Reshaping a minibinder against Cmr5

A serine set between two glycines, where a loop turns into a helix, marks this site on the target, CRISPR type III-B/RAMP module-associated protein Cmr5.

Target sequence: MTSYGRSEDEWITLTEAGQEFLVERARLARTTSYTELNTTLVRRTGLPGFDFGREADRAAMGQLLYRVVAANRPQTKLMISALVIYLNGNDAGSGFYALAQQLGELPQRATATAKEEFWIGQVKALYAYYGKAGAKPGR

Starting 94-residue minibinder: MKEKYKKIISENFDEEDLEFLIDVLMEIGFDENKKEEIKEYLKEYREILKEVLENNNLAALAIILDIYLMPPEEKKEFLKEEEEFLKEVLEENQ

Predicted complex (target, then binder):
């Protein structure tokens, strides 16, 4: 499955690195930005970064987050892409909500309040899942 | 819905197919006051629309539109921040 000018091996590498980074952020109880995720992937993989001035690369980031969620969700039952936000809005944005609706986690045409509550719930659950207490049961 | 996307990708893309996709985007939560702006964008950039729909990736389309619809000054700051951070990463690797 070739997408957006990248090979499947590149997608596997980026997906593994993306999940590792987002898990690290969940363990620290911190969110991240699209820019920080993008630059972290360049540093850790050496692969070309996403150029958000290009629509194809905006779409490619969406594909990356879909693959990361697909890799992580069987284990956690959560959407780890909730941790990736637009700094100006302090919110995960339309891509996160679109994916949540596609996965059946959020109703179609959910209200703004329902979306915000869902997003906050996912963030808190991810922090709990990966937090020091959660990562080391009974400790 | 996937069958409808196949028609949109095909040679038979028409106004009714575009309206269907617009309705899907409104269900995601895009501003109805921007419906015509989004429609004109999708008509102009058919190749990226085709690629996104072939991958059944409405989340990717939503990210494209989130950035496209940003107010101009906000979009400029978003793209400038990315460029500056990437420059720092390249300098660290020298």
């Amino acid at each position: 499955m070739t997408s957006y000018g990248r090979s499947e091996d590149e997608w596997i590498t980026l997906t593994e690195a993306g999940q590792e980074f987002l898990v690290e952020r969940a363990r620290l109880a911190r969110t991240t930005s699209y820019t920080e995720l993008n630059t972290t992937l360049v540093r850790r993989t050496g692969l070309p970064g996403f150029d958000f001035g290009r629509e194809a690369d905006r779409a490619a980031m969406g594909q990356l987050l879909y693959r990361v969620v697909a890799a992580n969700r069987p284990q956690t039952k959560l959407m780890i892409s909730a941790l990736v936000i637009y700094l100006n809005g302090n919110d995960a944005g339309s891509g996160f909500y679109a994916l949540a609706q596609q996965l059946g986690e959020l109703p179609q045409r959910a209200t703004a309040t329902a979306k915000e509550e869902f997003w906050i719930g996912q963030v808190k659950a991810l922090y709990a899942y990966y937090g020091k207490a959660g990562a080391k049961p009974g400790r | 819905m996937k069958e409808k996307y196949k028609k949109i990708i095909s040679e038979n893309f028409d106004e009714e197919d575009l309206e269907f996709l617009i309705d899907v985007l409104m269900e995601i939560g895009f501003d109805e006051n921007k419906k015509e702006e989004i429609k004109e964008y999708l008509k102009e950039y058919r190749e990226i629309l085709k690629e996104v729909l072939e991958n059944n990736n409405l989340a990717a389309l939503a990210i494209i539109l989130d950035i496209y619809l940003m107010p101009p000054e906000e979009k400029k700051e978003f793209l400038k921040e990315e460029e500056e951070f990437l420059k720092e990463v390249l300098e660290e690797n020298q």

Every structure and effect on binding here is computed, not measured. Each step makes one substitution in the parent, the best binder so far.

Will p.Asp66Pro let the binder engage the target more strongly? Asp66, in the binder's third helix, rests against target Tyr86 and hydrogen-bonds to the side chain and backbone of target Ser94. No, predicted binding is far weaker, and no reliable complex emerges. Proline cannot make those bonds and probably distorts the helix too.

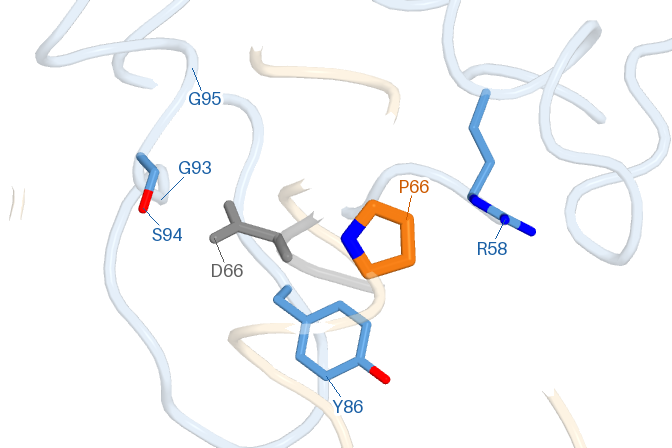
The p.Asp66Pro site near target Tyr86 and Ser94, with the old side chain gray, the new one orange and target residues blue. Here and below, any dashes link polar atoms that lie close in one sampled model; the description keeps to bonds found in a majority of the models.

What is the effect of p.Asn57Tyr, in a binder loop where asparagine hydrogen-bonds to target Gln63? Strongly negative, by prediction. The binder cannot be placed with confidence, perhaps because the large ring does not fit where the short amide does.

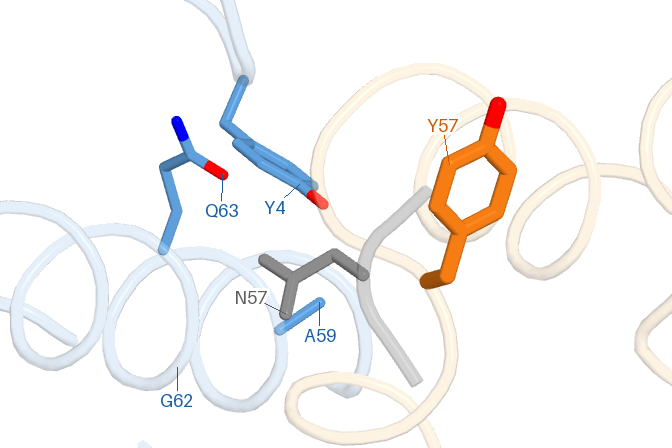
The p.Asn57Tyr site with target Tyr4 and Gln63.

Would the design bind better or worse after p.Ala60Asn, which replaces a third-helix methyl group lying against target Ala59? Worse, the prediction says. Asparagine adds hydrogen bonds to target Tyr4 and Gln63, but the binder loses contacts elsewhere with target Gln102 and Tyr34. The larger side chain may nudge the helix out of position.

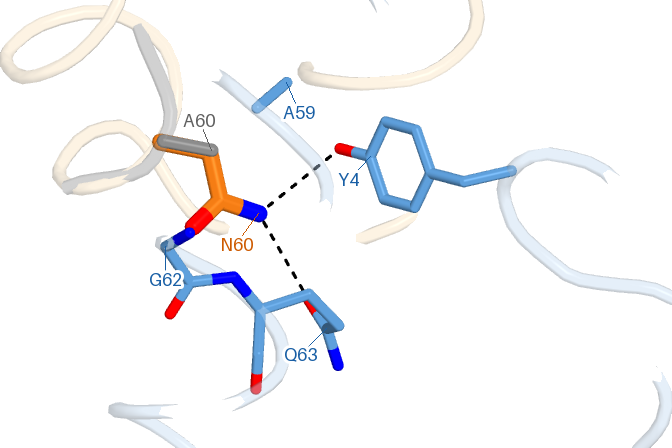
The p.Ala60Asn site with target Tyr4, Ala59 and Gln63.

Would p.Ile48Tyr make the design bind any differently from the parent? Ile48, in the binder's second helix, touches target Glu55 and Ala56. Yes, it is expected to bind far more weakly. No dependable arrangement is found, so crowding by the ring is only a plausible explanation.

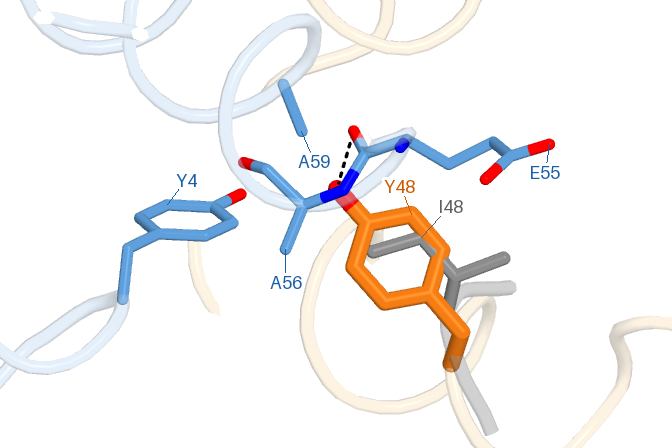
The p.Ile48Tyr site with target Glu55 and Ala56.

Will p.Tyr41Phe strengthen engagement, given that this second-helix tyrosine only grazes target Glu55? No, modelled binding is weaker, and the binder's placement becomes uncertain. Only a hydroxyl is removed, which suggests that a polar tip near the target carboxylate matters more than the faint contact implies.

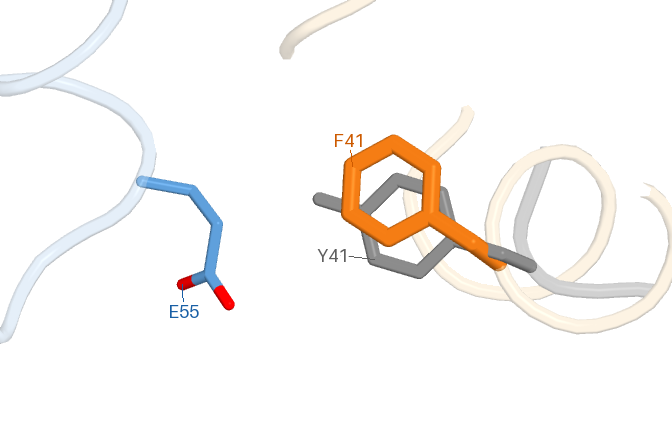
The p.Tyr41Phe site with target Glu55.

What is the predicted effect of p.Val89Glu, where the binder's fourth helix leans on target Thr39 and Arg43? Positive, and this variant becomes the parent. Glu89 only brushes Arg43, while binder Glu92 loses its salt bridge to that arginine and binder Glu51 its hydrogen bond to target Tyr4. Charge attraction may help, but the contacts do not explain the gain.

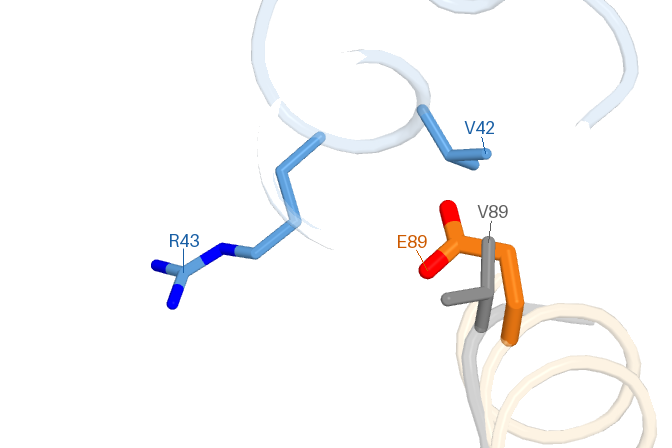
The p.Val89Glu site with target Val42 and Arg43, the old binder laid onto the new pose.

Is binding better or worse after p.Asp66Ile, when the parent's aspartate hydrogen-bonds to target Tyr86 and Ser94? Far worse, as computed, with no trustworthy complex. Isoleucine suits a helix better than proline does, so the loss of the carboxylate's hydrogen bonds is the likely common cause.

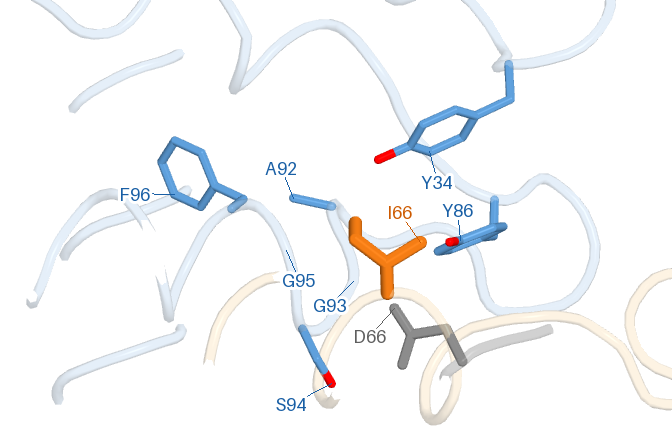
The p.Asp66Ile variant laid onto the earlier design's pose, with target Tyr86, Ser94 and Gly95.

Does p.Glu51Tyr change binding, at a second-helix position touching target Thr2 and Tyr4? Yes, it is predicted to weaken it. The new tyrosine lies against target Ser3 and Tyr4 and hydrogen-bonds to the Tyr4 backbone, contacts that offer no clear reason for the decline.

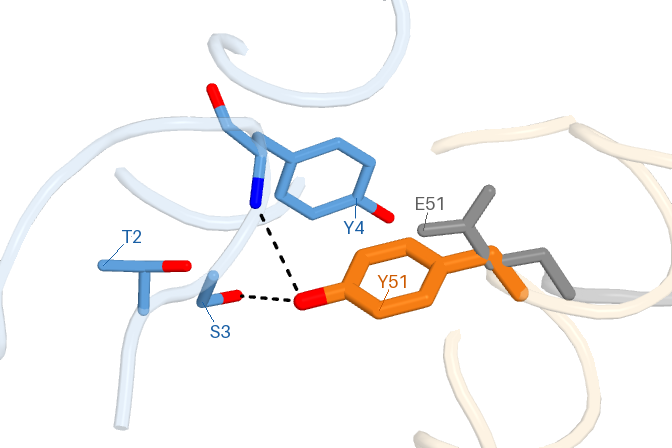
The p.Glu51Tyr site with target Thr2, Ser3 and Tyr4.

Will p.Glu27Asp give the binder a firmer hold? Glu27, in its first helix, hydrogen-bonds through its backbone to target Lys115. Yes, the predicted hold is firmer, and the substitution is carried forward. Asp27 keeps that bond, meets target Gln108 and Arg109, and hydrogen-bonds to the Arg109 backbone, although binder Tyr45 parts from target Glu55. The shorter side chain seems to position its carboxylate better for this target loop.

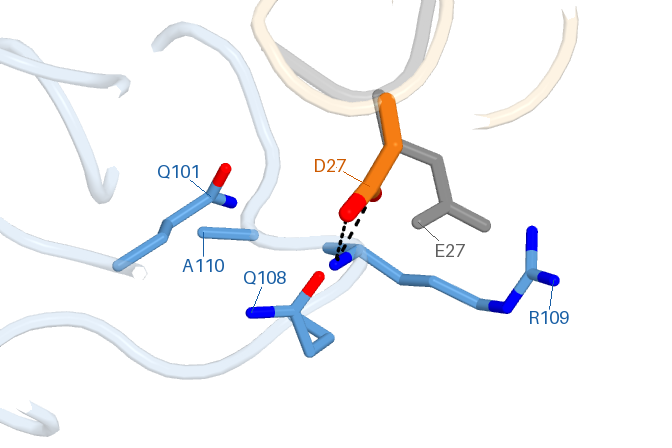
The p.Glu27Asp site with target Gln108 and Arg109.

What does p.Glu74Tyr do to binding, at a fourth-helix position resting on target Asn88? The computed effect is neutral, so the parent stays. Tyrosine touches the same asparagine, and new contacts elsewhere with target Gln101 and Thr2 bring no evident benefit.

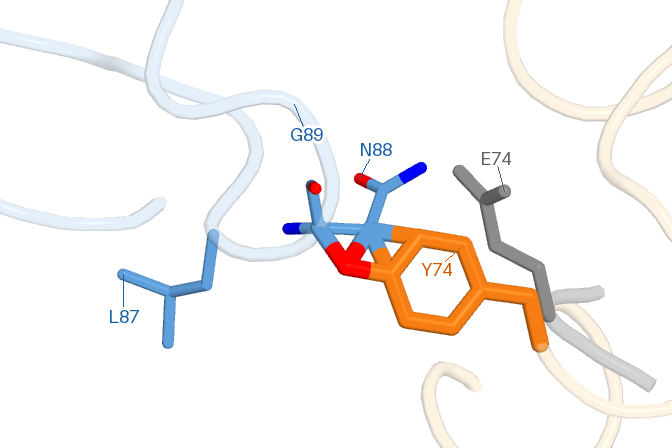
The p.Glu74Tyr site with target Leu87 and Asn88.

Would the design bind better or worse after p.Ile48Ser, now that binder Ile48 has no consistent contact with the target? Better, by prediction, and this becomes the parent. Ser48 hydrogen-bonds to target Glu55, and binder Leu49 settles against the same residue. Target Tyr34 exchanges binder Ile63 for Phe78 as a partner. A small hydroxyl side chain probably suits the acidic Glu55 better than greasy isoleucine or bulky tyrosine.

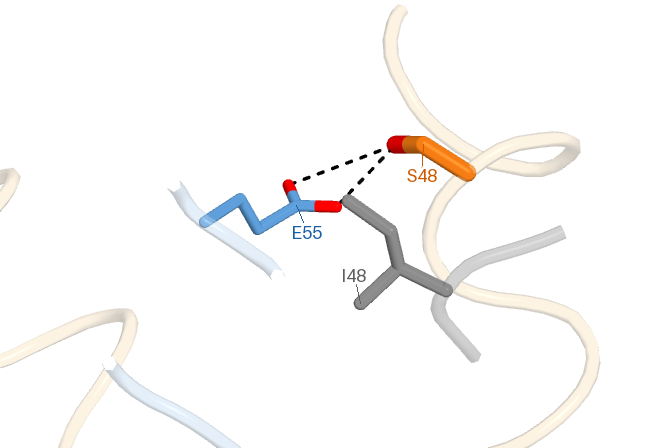
The p.Ile48Ser site with target Glu55.

Would p.Glu74Asp, which shortens the binder side chain beside target Asn88, alter binding? No, the prediction is essentially unchanged, and the parent is retained. Aspartate keeps the contact, while binder Glu82 gains a bond to the backbone of target Phe52 but nears the like charge of target Asp51. Position 74 appears tolerant.

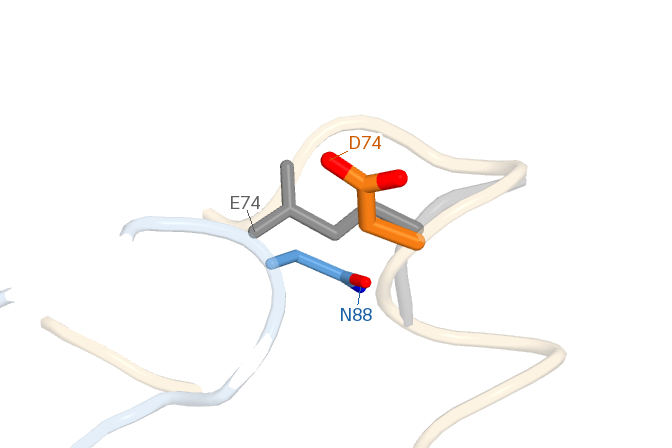
The p.Glu74Asp site with target Asn88.

Will p.Phe30Ser tighten engagement, in a binder loop whose phenylalanine lies against target Ser94? No, engagement is expected to be much weaker, and no convincing complex forms. Serine presumably cannot replace the ring's packing, which may also support the binder's own fold.

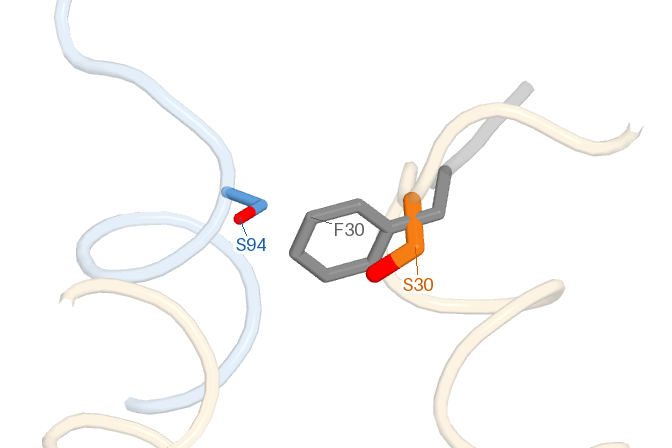
The p.Phe30Ser site with target Ser94.

What is the effect of p.Phe85Thr, where a fourth-helix ring covers target Thr35 and Thr39? Neutral, as modelled, so it is not kept. Threonine reaches only Thr39, while binder Ile67 gains target Phe52 and binder Phe78 loses target Tyr86. This ring seems dispensable.

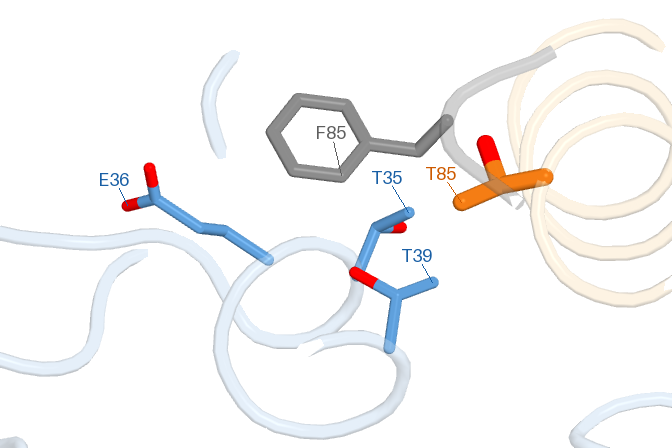
The p.Phe85Thr site with target Thr35 and Thr39.

Is binding better or worse with p.Ala60Ser, at the binder alanine facing target Ala59? Neither, it is predicted to be similar, and alanine stays. Serine keeps the contact and adds a hydrogen bond to that residue's backbone. Together with the asparagine result, this suggests that small size counts for more here than extra bonds.

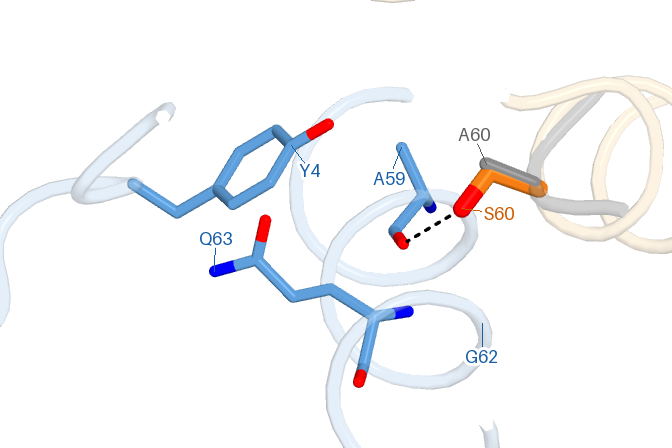
The p.Ala60Ser site with target Ala59 and Gln63.

Would p.Asp27Leu leave binding any different from the parent's, whose aspartate hydrogen-bonds to the backbone of target Arg109? Yes, far weaker in the prediction, with no reliable placement. Leucine is similarly branched but its side chain cannot accept a hydrogen bond, which points to the carboxylate as the useful feature.

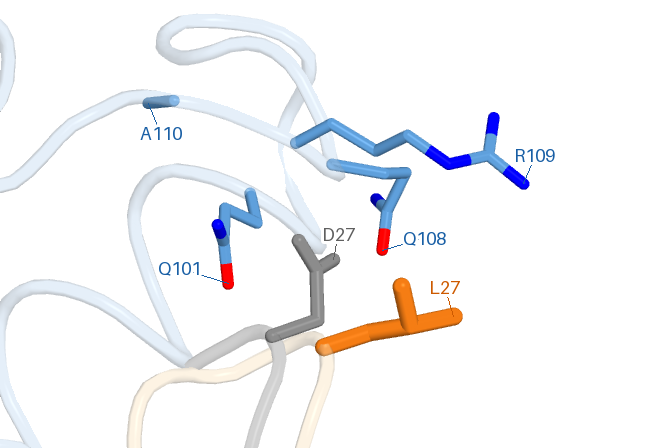
The p.Asp27Leu site with target Gln108 and Arg109.

Will p.Glu51Thr strengthen engagement, where the parent's glutamate hydrogen-bonds to target Thr2? No, computed binding is about as strong, and the parent stands. Threonine still touches Thr2 without the bond, so that bond probably contributes little.

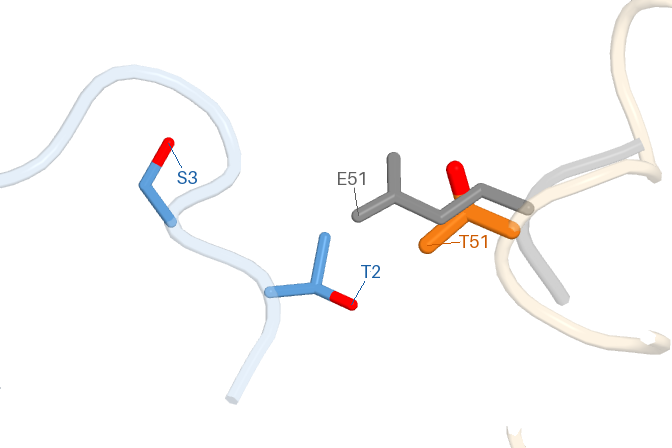
The p.Glu51Thr site with target Thr2 and Ser3.

The best design carries p.Glu27Asp, p.Ile48Ser and p.Val89Glu. It is predicted to bind far better than the starting binder, with a confidently modelled interface.

Final sequence: MKEKYKKIISENFDEEDLEFLIDVLMDIGFDENKKEEIKEYLKEYRESLKEVLENNNLAALAIILDIYLMPPEEKKEFLKEEEEFLKEELEENQ

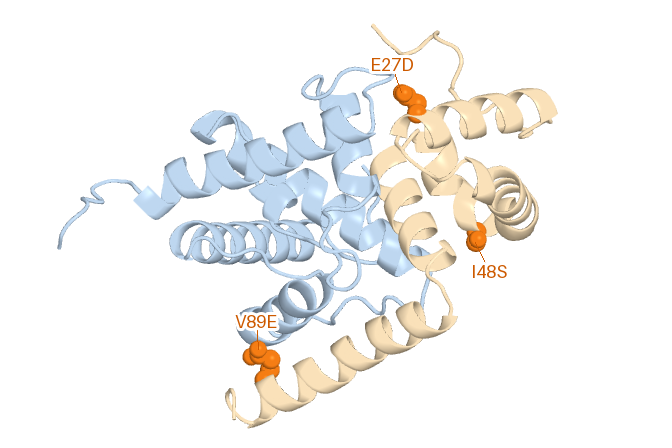
The whole final complex, with the target pale blue, the binder pale orange and the side chains that differ from the start as orange spheres.

The predictions favor a binder that meets target Ser94 with both the carboxylate of Asp66 and the ring of Phe30. They also favor a short acid at binder position 27 for the backbone of target Arg109, and hydroxyls on binder Tyr41 and Ser48, both of which hydrogen-bond to target Glu55 in the final model. Glutamate is preferred over valine at binder position 89, where that model shows a salt bridge to target Arg43.

Binder position 60 does best with a small residue, alanine or serine, while positions 74 and 85 tolerate the replacements tried and position 51 accepts threonine. The predictions argue against nonpolar replacements for binder Asp27 or Asp66, against stripping Phe30 of its ring or Tyr41 of its hydroxyl, and against bulky tyrosine at binder positions 48, 51 and 57.